Lecture notes: redesigning an antibody Fv against a plasmid stabilization protein

The target is a plasmid stabilization protein from Methanomicrobiales, possibly one domain of it: MTYSIGFSKAGDRDISKLPADVTIRIIKALEKILDDPFVHIQKMKGDHAPPQYKIRVGEYRVILILDKSDNTLLVDGAGHRSTIYKRYGKG

The starting binder is an antibody Fv, VH and VL, each numbered sequentially along the chain shown: VH: EVQLVESGAEVKKPGASVKVSCKASGYTFLIADVHWVRQAPGQRLEWMGWILPALDETKYSQKFQDRVTITRDTSASTAYMELSSLRSEDTAIYYCARPLRMEIRLSGGGWRSTLAYWGQGTLVTVSS VL: QSALTQPASVSGSPGQSITISCTGTSSDVGNLLYVSWFQQHPGKAPKLMLYDFSKRPSGVSSRFSGSKSGNTASLTISGLQAEDEADYYCSSDTKNDEVVFGGGTKLTVL

Every structure, and every effect on binding described here, is the output of a prediction model; none of it was measured in a laboratory.

1. The first design has three replacements: in VH, tryptophan in place of Ile31 and tyrosine in place of Leu55; in VL, arginine in place of Tyr51. Set against the starting design, which is the current lead, its predicted binding to the target is inferior. In the lead, Ile31 sits in the first VH CDR loop and packs on target Phe7 and Ile27, while Leu55, in the second loop, packs on target Ile27 and Lys28. In the new model the binder takes up a different pose. Trp31 now lies against target Gln52, Asp76, Arg87 and Tyr88, and Tyr55 meets Arg13, Asp14 and Lys17. Arg51 of VL does gain a salt bridge with target Asp70. A plausible reading is that the larger aromatic side chains do not fit the original greasy site, though three changes made together cannot be separated. The starting design stays in the lead.

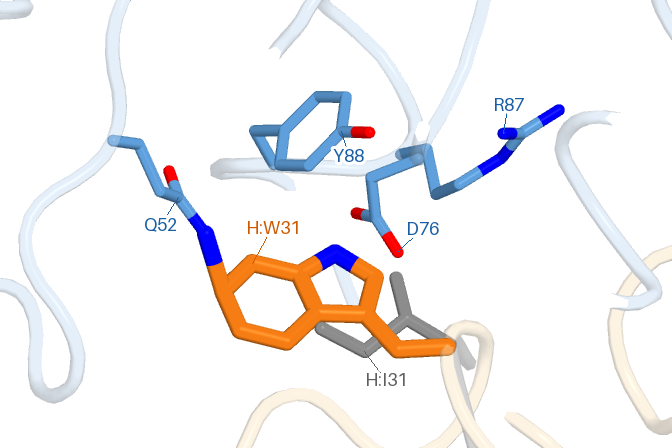
Tryptophan in place of VH Ile31, with the old binder laid onto the new pose; the old side chain is gray, the new one orange, and target residues Gln52, Asp76, Arg87 and Tyr88 are blue. In every panel, a dashed line is a polar contact in that particular model; the text goes by what most predictions agree on, which may be fewer bonds.

2. The next design has one replacement, histidine in place of Glu103 in the third VH CDR loop. Relative to the current lead, it is predicted to be neutral for binding the target. Glu103 makes only slight contact with target Ser4, Ile5 and Gly6, and His103 makes only slight contact with Ile5. Nearby, Arg101 now packs on target Thr72 and Trp111 on target Asp70. The likely reason for the small effect is that neither side chain has a firm partner here. The lead is unchanged.

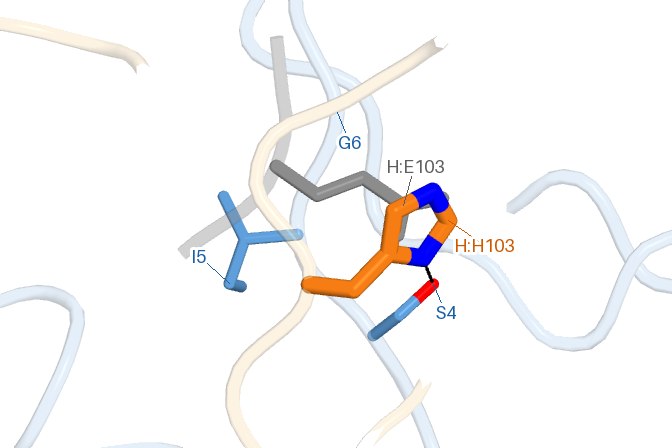
Histidine in place of VH Glu103, shown with target residues Ser4, Ile5 and Gly6.

3. This design combines lysine in place of VH Leu30, phenylalanine in place of VH Gly109 and arginine in place of VL Lys55. With these replacements, the predicted affinity of the binder for the target falls by a large margin. In the lead, Leu30 packs on target Thr23, Gly109 has no lasting contact with the target, and Lys55 of VL forms a salt bridge with target Asp70. For the new design the model does not settle on a trustworthy placement, so no new contacts can be read from it. Swapping a greasy leucine for a charged lysine may well contribute, but the three changes are not isolated. The lead is unchanged.

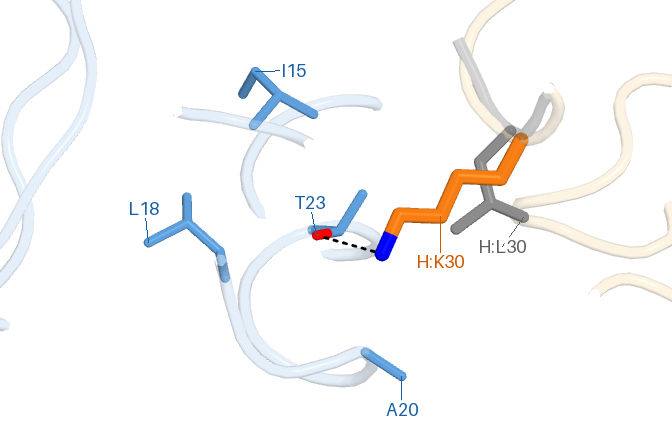
Lysine in place of VH Leu30, shown with target residues Ile15, Leu18, Ala20 and Thr23.

4. Here tyrosine replaces VH Ala32, lysine replaces VL Leu33 and arginine replaces VL Lys95. The design with all three should, by prediction, bind the target more avidly than the current lead. Ala32, in the first VH loop, has no stable contact with the target; Tyr32 packs on target Phe7. Met102, in the third VH loop, also gains a backbone-to-backbone hydrogen bond with target Ile5 and packs on it. Neither VL position touches the target steadily before or after. The new contact between two aromatic residues is a reasonable explanation, though the VL changes cannot be ruled out as contributors. All three replacements are carried forward, and this design is the new lead.

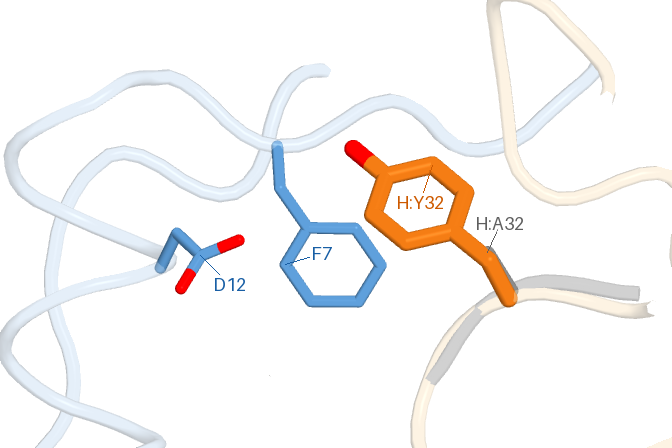
Tyrosine in place of VH Ala32, shown with target residues Phe7 and Asp12.

5. The next set is lysine in place of VH Leu55, methionine in place of VH Leu106 and arginine in place of VL Tyr34. Tagged with these three changes, the binder is predicted to bind the target far less readily. Leu55 packs on target Ile27, Lys28 and Glu31; Lys55 keeps only a salt bridge with Glu31. Leu106 packs on target Thr2 and Leu34, whereas Met106 has no stable contact. VL residue 34 grazes Thr2 in both versions. Arg112 of VH also loses its hydrogen bond to target Ser4. Lost greasy packing is a likely theme, but this design alone cannot say which replacement matters most. The lead is unchanged.

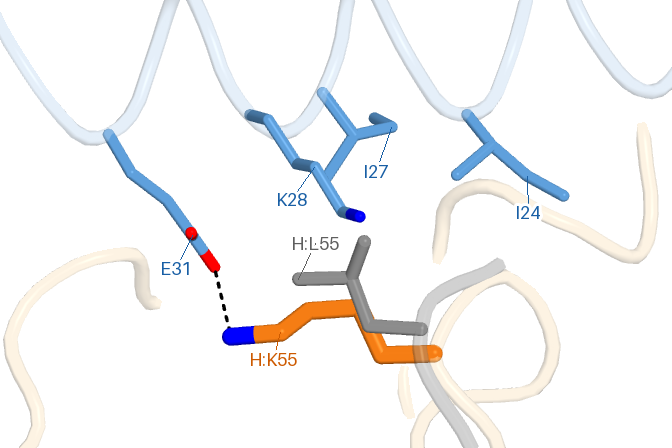
Lysine in place of VH Leu55, shown with target residues Ile24, Ile27, Lys28 and Glu31.

6. One replacement is made: histidine in place of Leu52, in the second VH loop. For binding to the target, it is predicted to be inconsequential. Leu52 only grazes target Ile27 and Glu31, while His52 forms a hydrogen bond to Glu31. Against that gain, Tyr32 no longer packs on target Phe7, Leu106 no longer packs on Leu34, and Arg112 loses its hydrogen bond to the backbone of Asp70. The new polar contact may simply be offset by these losses. The lead is unchanged.

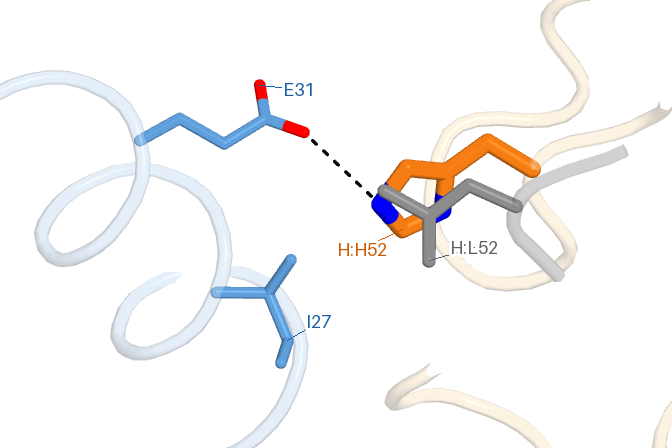
Histidine in place of VH Leu52, shown with target residues Ile27 and Glu31.

7. Asparagine in place of VH Tyr32 is tested alone. Set against the current lead, the variant's predicted binding to the target is greatly inferior. Tyr32 packs on target Phe7; Asn32 only brushes Asp12. Met102 also loses both its backbone hydrogen bond with target Ile5 and its packing there. Asparagine is small, polar and not aromatic, so it probably cannot replace what tyrosine offers beside Phe7. The lead is unchanged.

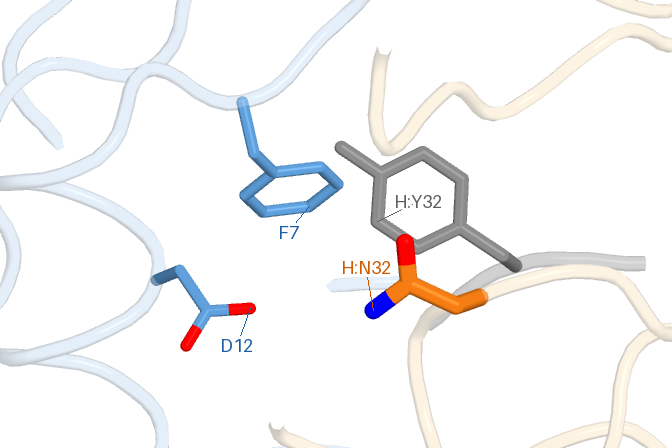
Asparagine in place of VH Tyr32, shown with target residues Phe7 and Asp12.

8. Three VH replacements are combined: asparagine in place of Tyr27, aspartate in place of Glu57 and proline in place of Arg101. Relative to the current lead, they are predicted to be detrimental to binding the target. Residue 27 has only slight contact with target Asp12 either way, and residue 57 keeps a negative charge near target Glu31 either way. The clearest change is at 101: arginine forms a salt bridge with target Asp70 and a hydrogen bond to Thr72, while proline has only a backbone-to-backbone hydrogen bond with Phe7. The pose shifts as well. Losing a positive charge opposite Asp70 is a likely cause, though not a proven one in a triple change. The lead is unchanged.

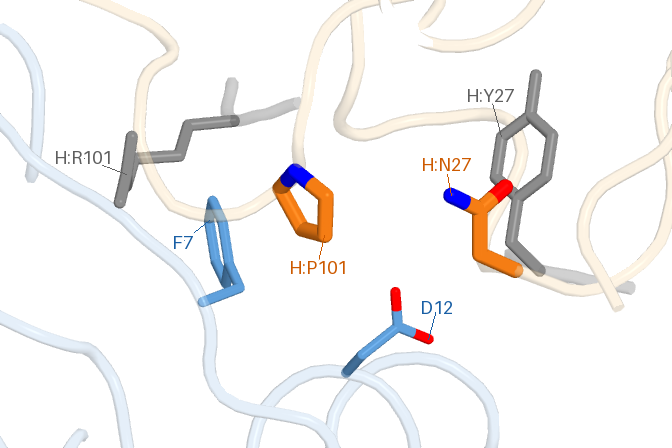
Proline in place of VH Arg101 and asparagine in place of VH Tyr27, with the old binder laid onto the new pose, shown with target residues Phe7 and Asp12.

9. This design has glycine in place of VH Ser107, aspartate in place of VL Tyr34 and phenylalanine in place of VL Tyr51. With them, the predicted affinity of the binder for the target falls. Ser107 and Tyr34 have only slight contacts to lose, with target Asp35 and Thr2 respectively. Tyr51 has more: its hydrogen bond to target Asp70 disappears, as expected when phenylalanine lacks the hydroxyl group. Arg112 of VH also loses its hydrogen bond to Ser4. The weakening fits fewer polar contacts, without assigning it to one replacement. The lead is unchanged.

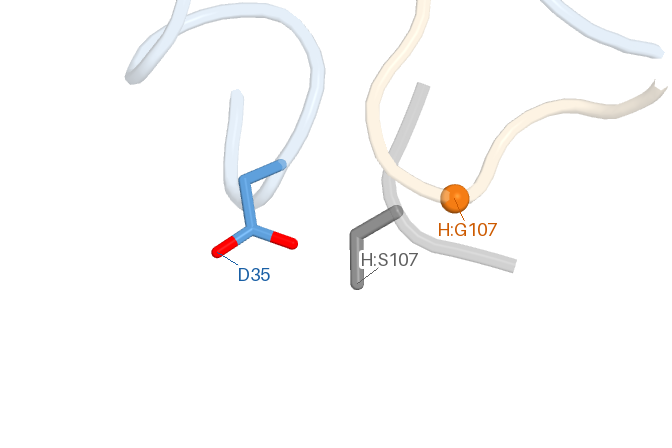
Glycine in place of VH Ser107, shown with target residue Asp35.

10. Lysine in place of VH Leu55 is now tried by itself. The binder carrying it should, by prediction, bind the target far less avidly than the current lead. The leucine's packing on target Ile27 and Lys28 is lost, and a salt bridge with Glu31 takes its place. Arg112 also loses its hydrogen bonds to Ser4 and to the backbone of Asp70. This single change shows that the replacement is predicted to be harmful on its own; the new salt bridge apparently does not repay the lost greasy packing. The lead is unchanged.

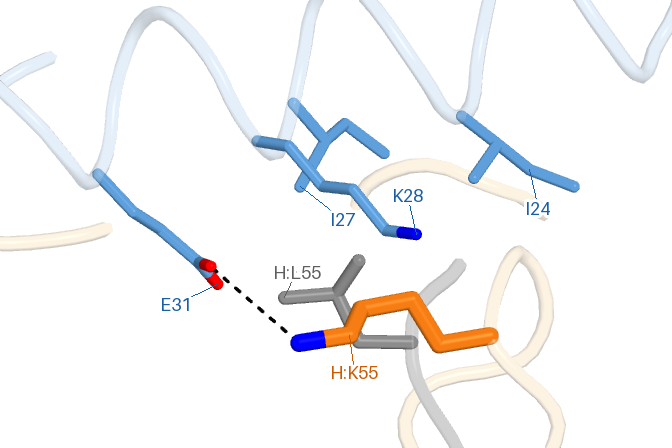
Lysine alone in place of VH Leu55, shown with target residues Ile24, Ile27, Lys28 and Glu31.

11. Glutamate in place of Arg112, in the third VH loop, is the only change. Tagged with it, the binder is predicted to bind the target far less readily. Arg112 forms a salt bridge with target Asp70 and hydrogen bonds to Ser4, Thr72 and the backbone of Asp70. Glu112 keeps no stable contact, and Tyr51 of VL loses its hydrogen bond to Asp70. The inference is simple: a negative side chain is poorly suited to a site beside a negative aspartate. The lead is unchanged.

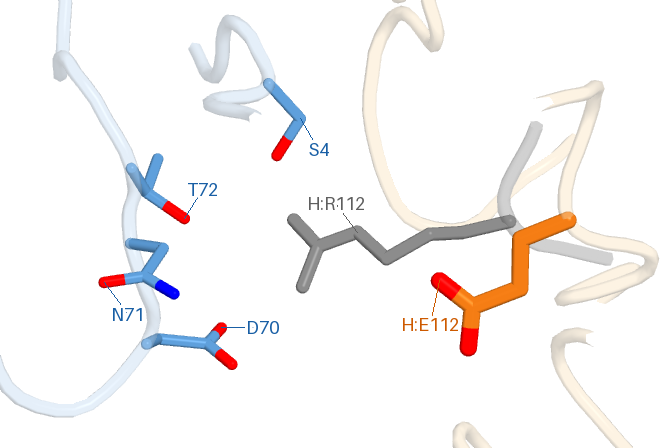
Glutamate in place of VH Arg112, shown with target residues Ser4, Asp70, Asn71 and Thr72.

12. Alanine in place of VH Met102 is tested alone. For binding to the target, it is predicted to be beneficial. Met102 packs on target Ile5, Phe7 and Ile27 and shares a backbone hydrogen bond with Ile5; Ala102 packs only on Phe7. The pose shifts, so that Leu30 packs on target Ala20, Thr28 packs on Ser16, and Tyr32 exchanges its packing on Phe7 for a hydrogen bond to Asp12. The smaller side chain may permit this rearrangement, but the contacts do not fully explain the gain. Alanine at 102 is carried forward in the new lead.

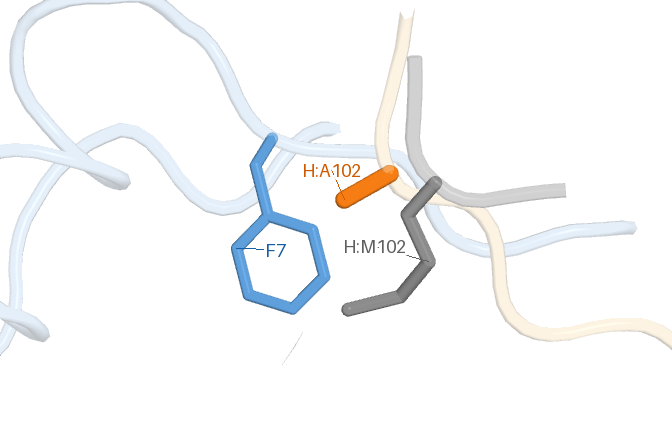
Alanine in place of VH Met102, with the old binder laid onto the new pose, shown with target residue Phe7.

13. Isoleucine in place of VH Leu106 is a subtle change. Set against the current lead, the variant's predicted binding to the target is indistinguishable. Leu106 packs on target Leu34, and Ile106 touches it only lightly. The two side chains are equally greasy and alike in size, which may be why so little changes. The lead is unchanged.

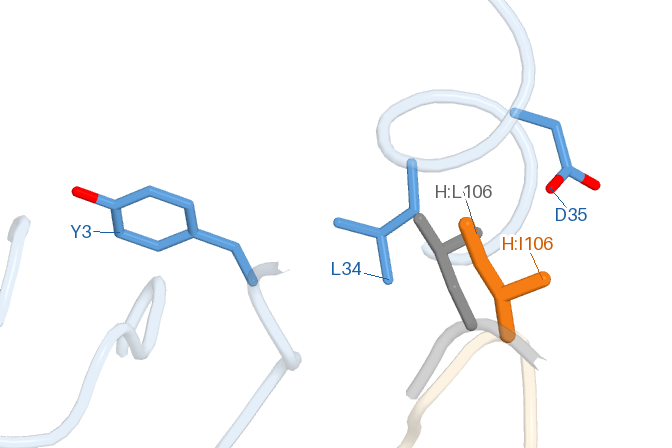
Isoleucine in place of VH Leu106, shown with target residues Tyr3, Leu34 and Asp35.

14. Three VH replacements come together: alanine in place of Asp33, proline in place of Leu106 and asparagine in place of Ser107. Relative to the current lead, they are predicted to be beneficial for binding the target. Positions 33 and 107 have no stable contact with the target before or after. At 106, leucine packs on target Leu34, while proline packs on both Thr2 and Leu34. That wider nonpolar contact is one possible reason, but the individual contributions remain unknown. All three replacements are carried forward, and this design becomes the lead.

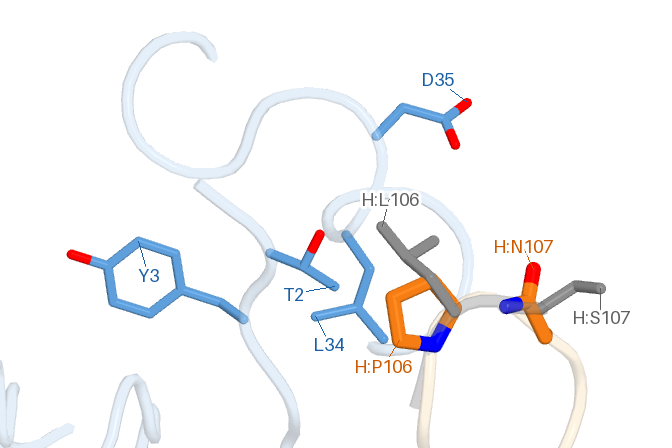
Proline in place of VH Leu106 and asparagine in place of VH Ser107, shown with target residues Thr2, Tyr3, Leu34 and Asp35.

15. This design has histidine in place of VH Glu103, alanine in place of VL Pro57 and serine in place of VL Asn96. With these replacements, the predicted affinity of the binder for the target falls. In this lead Glu103 packs on target Ser4 and forms a hydrogen bond to it; His103 only grazes Ser4, Ile5 and Gly6. The two VL positions have no stable target contact in either version. The lost hydrogen bond may contribute, but the triple change does not isolate it. The lead is unchanged.

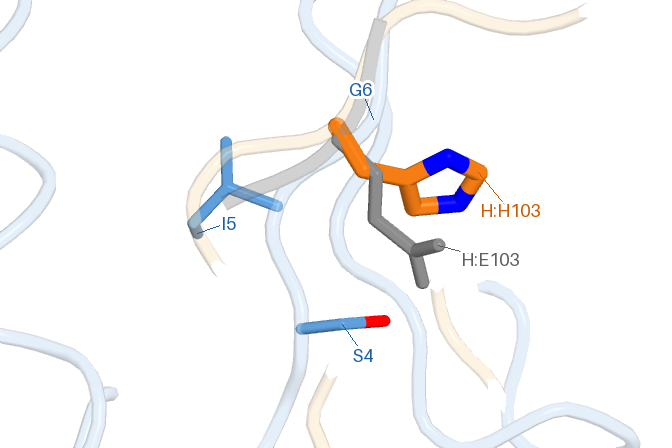
Histidine in place of VH Glu103, shown with target residues Ser4, Ile5 and Gly6.

16. Three VH replacements are made: serine in place of Glu57, histidine in place of Glu103 and valine in place of Gly110. The binder with all three should, by prediction, bind the target as avidly as the current lead. Glu57 sits near target Glu31, an unfavorable pairing of like charges, and serine removes it. His103 again gives up the hydrogen bond to Ser4, and Ile104 stops packing on Glu31. Position 110 has no stable contact either way. Relief of the charge clash may balance the losses, but this cannot be confirmed from the combination. The lead is unchanged.

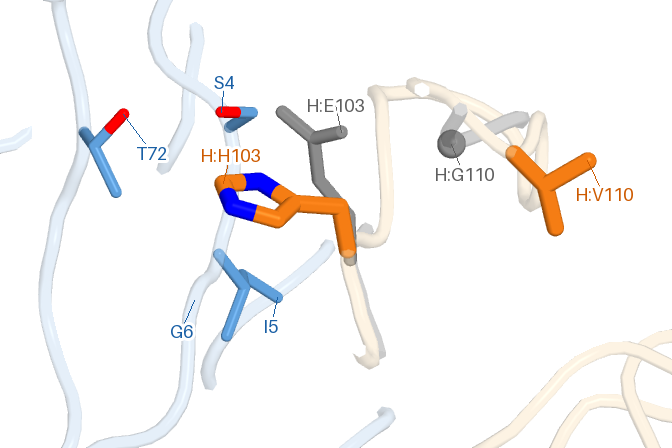
Histidine in place of VH Glu103 and valine in place of VH Gly110, shown with target residues Ser4, Ile5, Gly6 and Thr72.

The overall best is therefore the design from paragraph 14, predicted to bind far better than the starting one. It carries tyrosine at 32, alanine at 33 and 102, proline at 106 and asparagine at 107 in VH, with lysine at 33 and arginine at 95 in VL: VH: EVQLVESGAEVKKPGASVKVSCKASGYTFLIYAVHWVRQAPGQRLEWMGWILPALDETKYSQKFQDRVTITRDTSASTAYMELSSLRSEDTAIYYCARPLRAEIRPNGGGWRSTLAYWGQGTLVTVSS VL: QSALTQPASVSGSPGQSITISCTGTSSDVGNLKYVSWFQQHPGKAPKLMLYDFSKRPSGVSSRFSGSKSGNTASLTISGLQAEDEADYYCSSDTRNDEVVFGGGTKLTVL

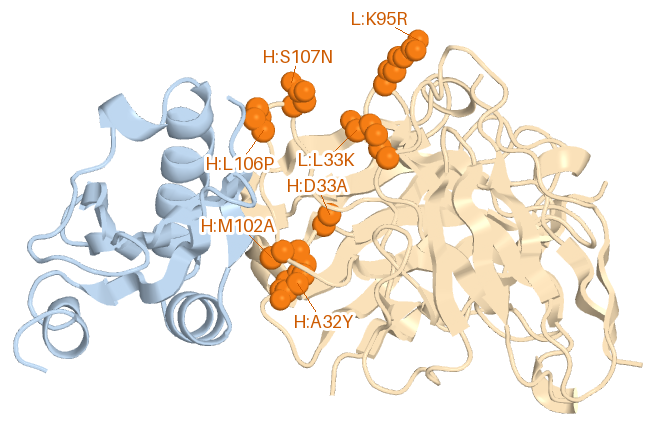
The whole final complex, with the target pale blue, the binder pale orange, and the side chains that differ from the start shown as orange spheres.

What does this target want from a binder? The predictions favor a mostly greasy VH surface with a few well-placed polar contacts. Position 55 carries much of the interface and favors leucine, packed on target Ile27, Lys28 and Glu31; lysine there is predicted to be very costly, even with a salt bridge. Position 32 favors tyrosine, which can either pack on Phe7 or hydrogen-bond to Asp12; asparagine is a poor substitute. Position 102 favors small alanine over methionine. In the final model, Leu30, Ile31 and Ile104 supply further nonpolar contact, and Thr28 hydrogen-bonds to Asp12.

At 106, compact nonpolar side chains seem suitable: leucine and isoleucine are predicted to be equivalent, and proline appears in the best design, though its own effect is untested. Near Asp70, avoid negative charge: glutamate at 112 is predicted to be very harmful. Arginine is the better choice there, although its contacts with Asp70 are not among the steady ones in the final model. Position 103 is tolerant, since histidine is neutral alone in the starting design and its later results come only in combinations. Finally, Glu57 remains close to target Glu31, and a neutral side chain there is a reasonable idea that still needs testing on its own.